Client: How does an antibody grip a surface where greasy side chains lie among arginines and glutamates? My target is a type II toxin-antitoxin system RelE/ParE family toxin from Mammaliicoccus sciuri.

Target: MRVYIEIVNKDLEKIRKSNSSTRNSVFGHISYLEGAGTEVRRPKADKVEKDIWELRPKKYRILYTYINNEAYLLVVFKKSGNKIPTKELELARKRLETLK

Starting Fv: VH: EVQLQQSGPELVQPGASVKISCKTSGYTFKLHANHWVKQSHGKSLEWIGGILQLFNRVSYKQSFKDKATLTVDKSSSTAYMELNSLTSEDSAVYYCATISFLYWGQGTLVTVSA VL: DILLTQSPAILSVSPGERVSFSCRASQSVFSFLHWFQQRINGSPRLLIEYAYKLRSGIPSRFSGSGSGTDFTLTINSVESEDIADYYCQQDFSPPLTFGSGTKLEIK

Consultant: It has to cover nonpolar patches while giving buried polar groups partners. All structures and binding changes here are computed predictions, not measurements. Numbering is sequential along each chain, and binder residues carry VH or VL.

Client: VL Y50 lies against target R2 and E34 and hydrogen-bonds to the V3 backbone. Does VL Y50H strengthen the hold?

Consultant: No, predicted binding gets weaker. Histidine keeps both neighbours and hydrogen-bonds to E34, but that apparently cannot replace the lost bond to V3.

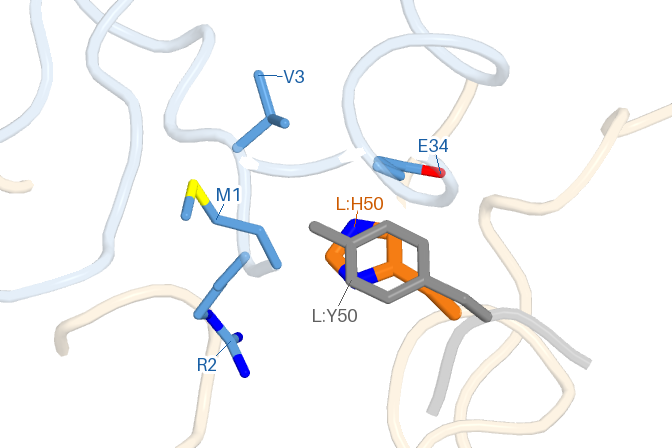
VL Y50H near target R2, V3 and E34, with the old side chain gray, the new orange and target residues blue. Only one of the repeated predictions is pictured each time, with dashes for its possible hydrogen bonds; the description keeps to bonds found in a majority of the models.

Client: VH H32 touches target Y4, and VL F32 touches target F27 and I30. Is VH H32F + VL F32L a help or a hindrance?

Consultant: A large predicted hindrance. No reliable bound arrangement emerges, so contacts cannot show which edit is responsible.

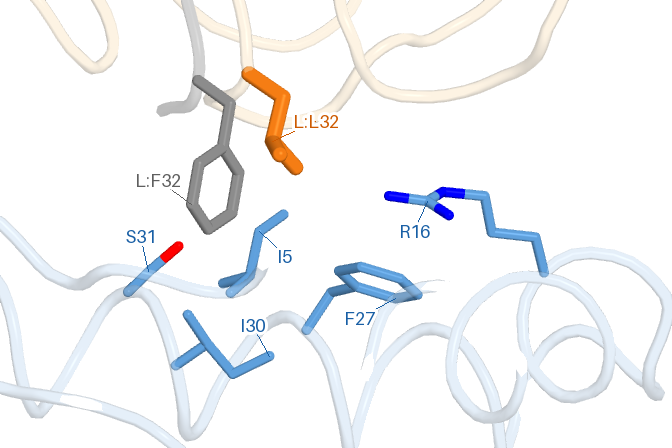
VL F32L near target F27 and I30.

Client: VH S100 rests against target R2. How does VH S100L fare against the running best?

Consultant: It is predicted to fare worse. Leucine also reaches target Y4 and E6, but VH K30 and VH F55 lose contacts with the target's C-terminal end. The added bulk may shift the binder.

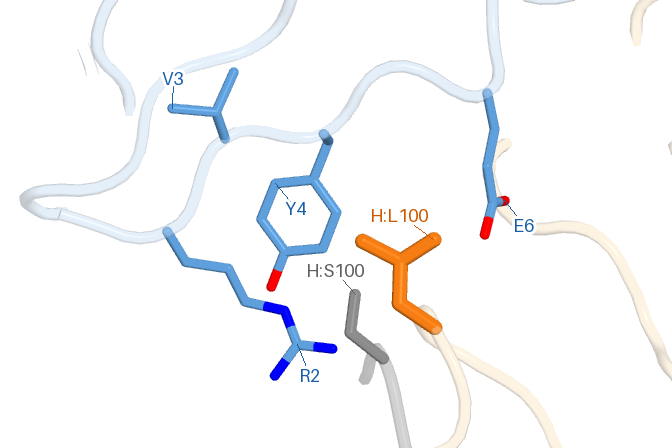
VH S100L near target R2, Y4 and E6.

Client: VL S31 hydrogen-bonds to target S31. Is VL S31N expected to keep, gain or lose binding?

Consultant: It is expected to gain, and becomes the running best. Asparagine bonds to both target S31 and E34, probably because its longer amide can bridge them.

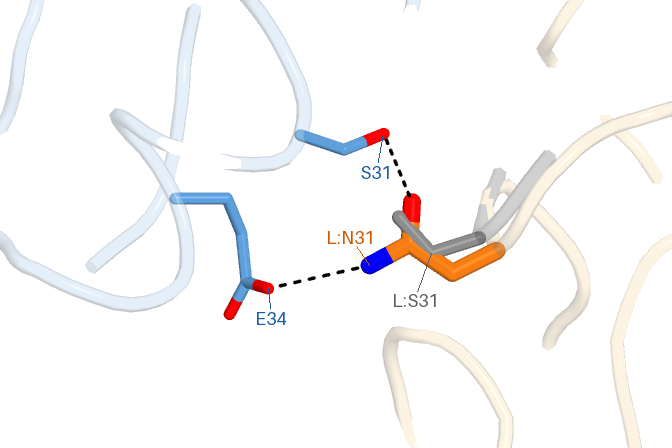
VL S31N near target S31 and E34.

Client: VL Y50 contacts target R2, V3 and E34, while VL R55 puts a positive charge near R2. Does VL Y50V + VL R55M strengthen binding?

Consultant: No, modelled binding gets much weaker. Valine only grazes E34, and methionine finds no lasting partner. Losing the tyrosine plausibly outweighs any relief from repulsion, though the edits are not separated.

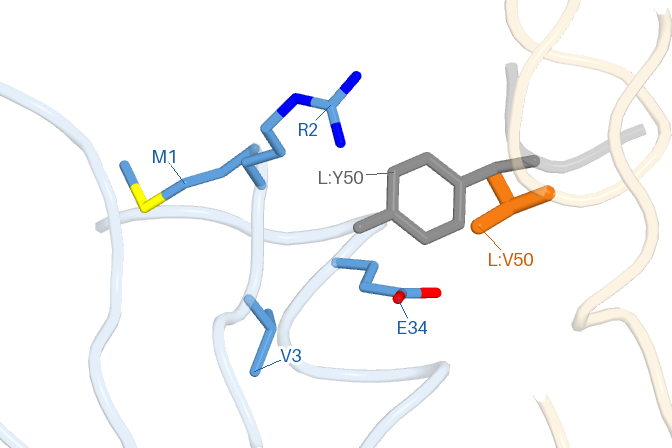
VL Y50V near target R2, V3 and E34.

Client: VH F55 nestles among target I7, R95, T98 and L99, and VH I99 brushes target R2 and Y4. What is your verdict on VH F55K + VH I99L?

Consultant: A major hindrance, as computed. Leucine remains marginal. Lysine bonds to the target I7 backbone, but gives up the ring's packing and brings positive charge near R95, a likely cost.

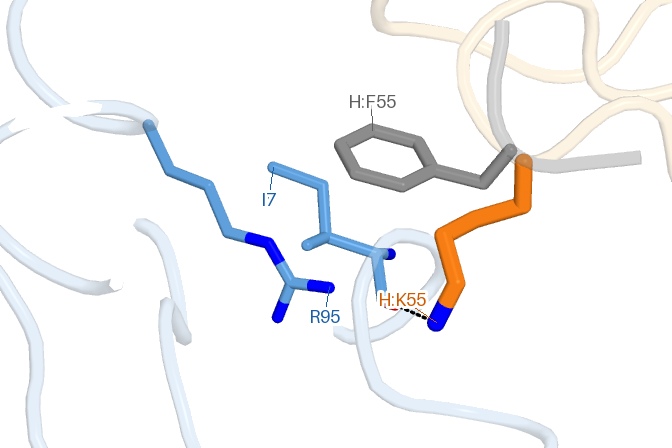
VH F55K near target I7 and R95, with the old binder laid onto the new pose.

Client: In the running best, VH L31 touches target I67, Y72 and L99, and VL F32 touches target I30. How does VH L31A + VL F32A fare?

Consultant: Far worse in the prediction, with no trustworthy placement on the target. Trimming both side chains probably removes hydrophobic support from separate patches.

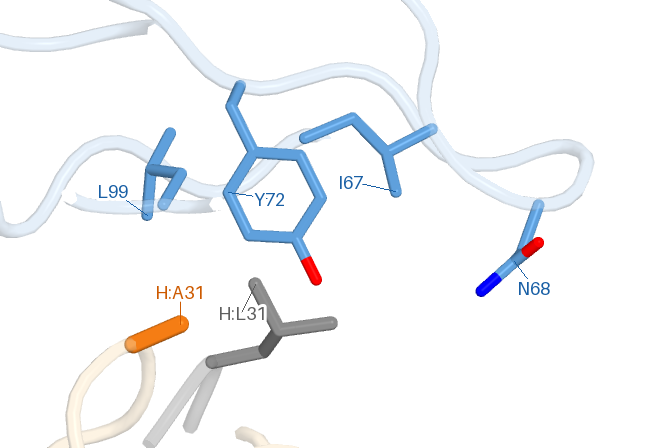
VH L31A near target I67, Y72 and L99.

Client: Should VH L31M, at that same leucine's patch, keep, gain or lose binding?

Consultant: It is expected to lose a great deal. Methionine still meets target I67 and Y72 but misses L99. Branched leucine may fill this space better than a flexible, unbranched chain.

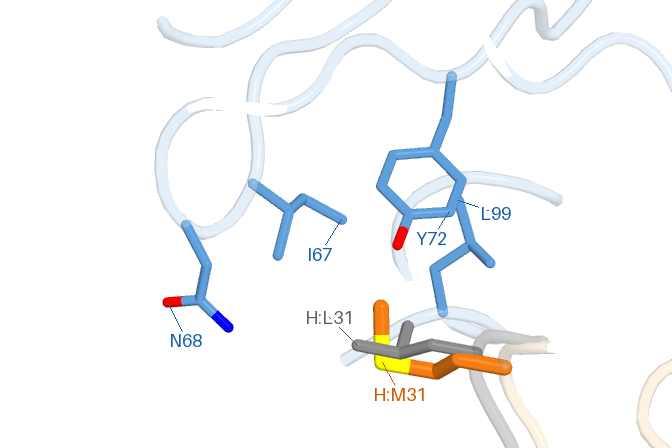
VH L31M near target I67, Y72 and L99.

Client: Does VL Y50K, replacing the ring beside target R2, V3 and E34, strengthen the hold?

Consultant: No, predicted binding falls sharply. Lysine forms a salt bridge with E34 but loses R2 and V3, suggesting that a charge pair is worth less here than the ring and hydroxyl.

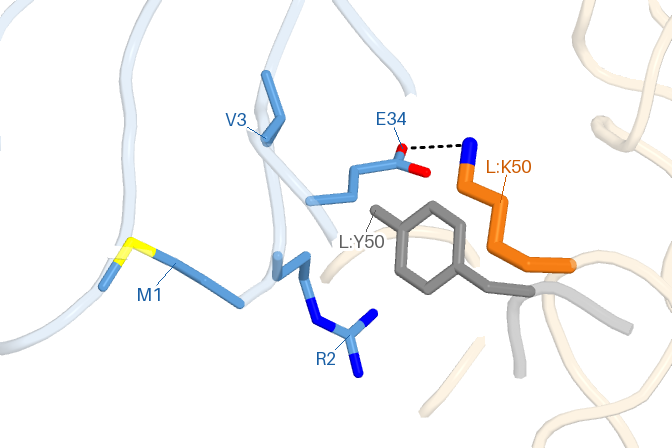
VL Y50K near target R2, V3 and E34.

Client: VH R57 touches target I7 and bonds to its backbone, but sits near positive R95. VH L102 skims target R2. Does VH R57I + VH L102D help or hinder?

Consultant: It helps predicted binding, and both edits join the running best. Isoleucine keeps touching I7, shedding the backbone bond and the like charge, while aspartate forms a salt bridge with R2. Better charge matching at either site could explain the gain.

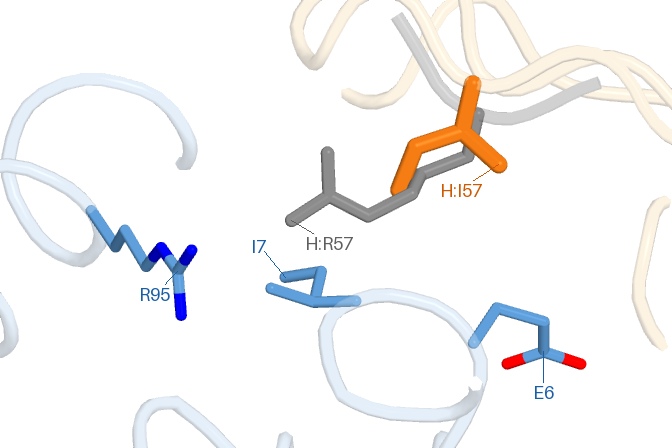
VH R57I near target E6, I7 and R95.

Client: On that background, how does VL Y50Q fare, given the tyrosine's contacts with target R2, V3 and E34?

Consultant: It fares worse in the model. Glutamine retains only E34. Its flexible amide seems a poor substitute for a hydroxyl held out on a rigid ring.

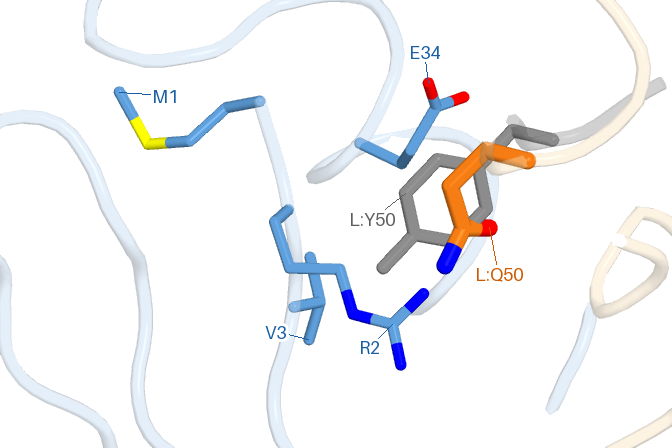
VL Y50Q near target R2, V3 and E34.

Client: Would VL Y50L, a nonpolar replacement among those same neighbours, keep, gain or lose binding?

Consultant: A loss is predicted. Leucine also touches only target E34, and VL K53 loses its hold on that glutamate. Hydrophobicity alone appears insufficient.

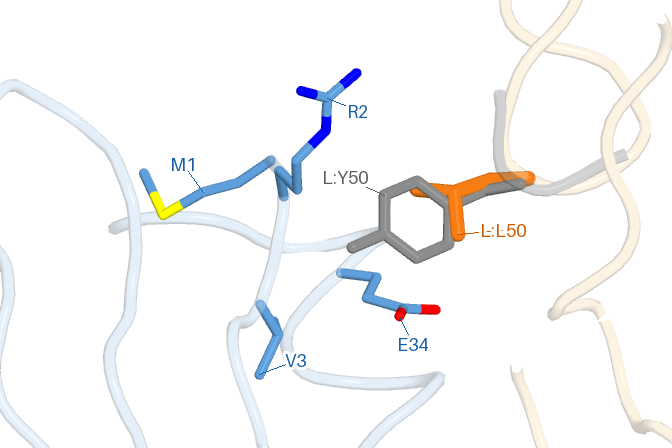
VL Y50L near target R2, V3 and E34.

Client: VL F32 leans on target I30. Does VL F32A alone strengthen binding?

Consultant: No, computed binding weakens. Alanine makes no persistent contact, presumably because its methyl group cannot reach the target helix.

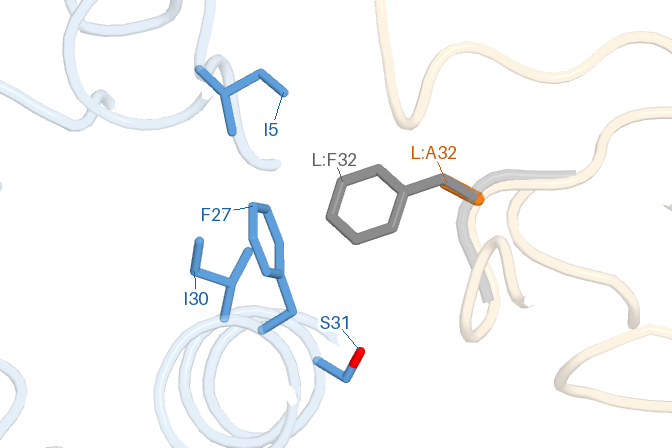
VL F32A near target F27 and I30.

Client: VL F30 covers target R23, N24 and F27, and VL S93 touches target R16. What is the verdict on VL F30D + VL S93I?

Consultant: A large hindrance to predicted binding. The binder sits differently, with aspartate grazing target L91 and K94 and isoleucine against target T98 and L99. Losing the aromatic cover may unseat it, but either edit could contribute.

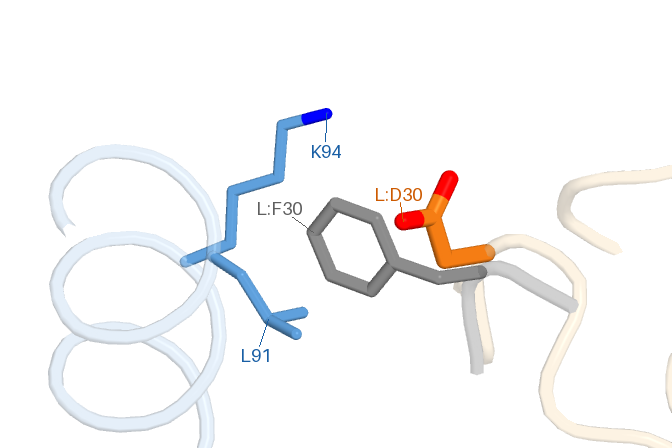
VL F30D near target L91 and K94, with the old binder laid onto the new pose.

Client: VH I57 rests on target I7, and VL P94 on target N9. How does the VH I57V + VL P94G variant fare?

Consultant: Much worse, as modelled. Valine loses I7 and only brushes target E6, while glycine's backbone bonds to target E13. Shorter reach and a looser loop are both plausible causes.

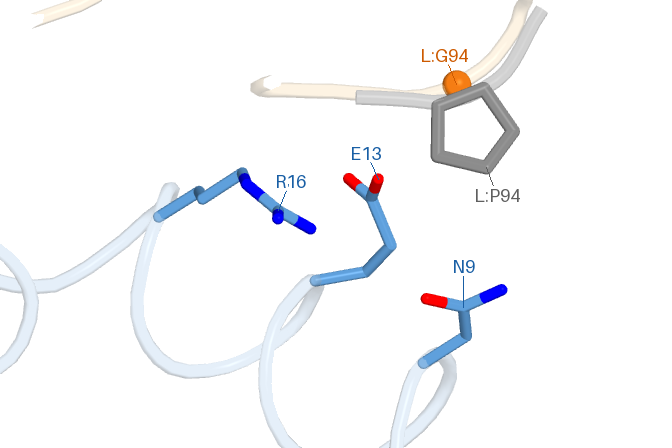
VL P94G near target N9, E13 and R16.

Client: VL F30 meets target R23, N24 and F27. VL F92 touches target R16 and F27, and its backbone bonds to R16. Should VL F30Y + VL F92Y keep, gain or lose binding?

Consultant: It is predicted to gain, becoming the running best. Both rings keep their contacts, and VL Y30 adds hydrogen bonds to target R23 and N24. Those bonds may explain the gain, although neither edit is tested alone.

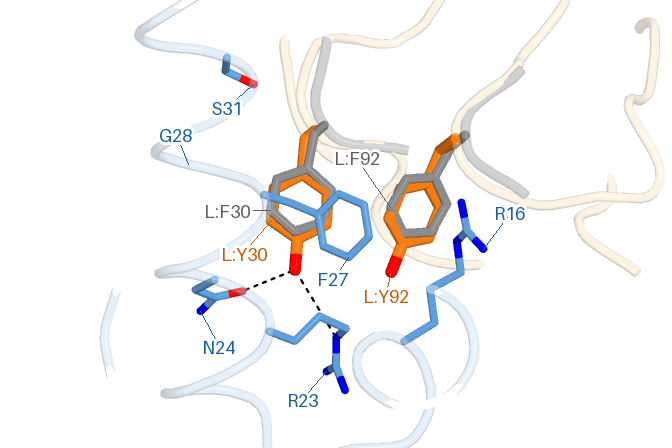
VL F30Y + VL F92Y near target R16, R23, N24 and F27.

Client: Which design is best overall?

Consultant: The one carrying VH R57I + VH L102D + VL F30Y + VL S31N + VL F92Y. It is predicted to bind far better than the start, with a confidently modelled interface.

Final Fv: VH: EVQLQQSGPELVQPGASVKISCKTSGYTFKLHANHWVKQSHGKSLEWIGGILQLFNIVSYKQSFKDKATLTVDKSSSTAYMELNSLTSEDSAVYYCATISFDYWGQGTLVTVSA VL: DILLTQSPAILSVSPGERVSFSCRASQSVYNFLHWFQQRINGSPRLLIEYAYKLRSGIPSRFSGSGSGTDFTLTINSVESEDIADYYCQQDYSPPLTFGSGTKLEIK

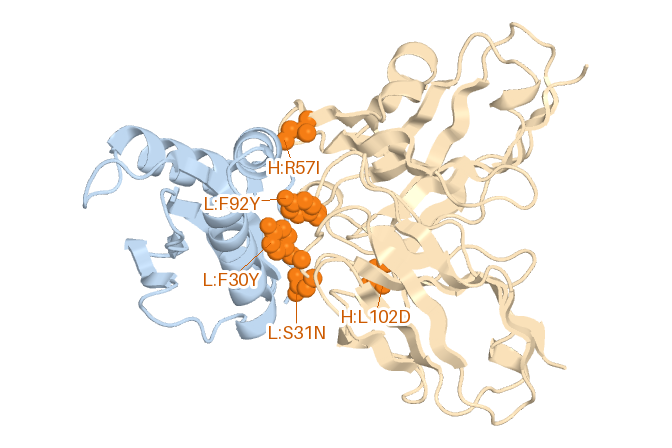
The whole final complex, with the target pale blue, the binder pale orange and side chains that differ from the start as orange spheres.

Client: What does this target want from a binder?

Consultant: The predictions favor well-fitted hydrophobic side chains bordered by polar partners. VH L31 covers target I67 and L99, VH F55 lies between target I7 and the C-terminal helix, and VH I57 adds contact with I7. Aromatics at VL 30, 32 and 92 surround target F27. VL 50 favors tyrosine, the only residue tried there that bonds to the target V3 backbone.

Around these, the favored design offers VL N31 to target S31 and E34, VL Y30 to target R23 and N24, and the negative VH D102 to target R2. The predictions argue against shrinking the aromatic anchors, replacing VH L31 or putting leucine at VH 100. Less certainly, since the evidence comes from paired edits, they discourage positive charge near target R95 and glycine at VL 94. New polar bonds look most useful when the existing packing survives.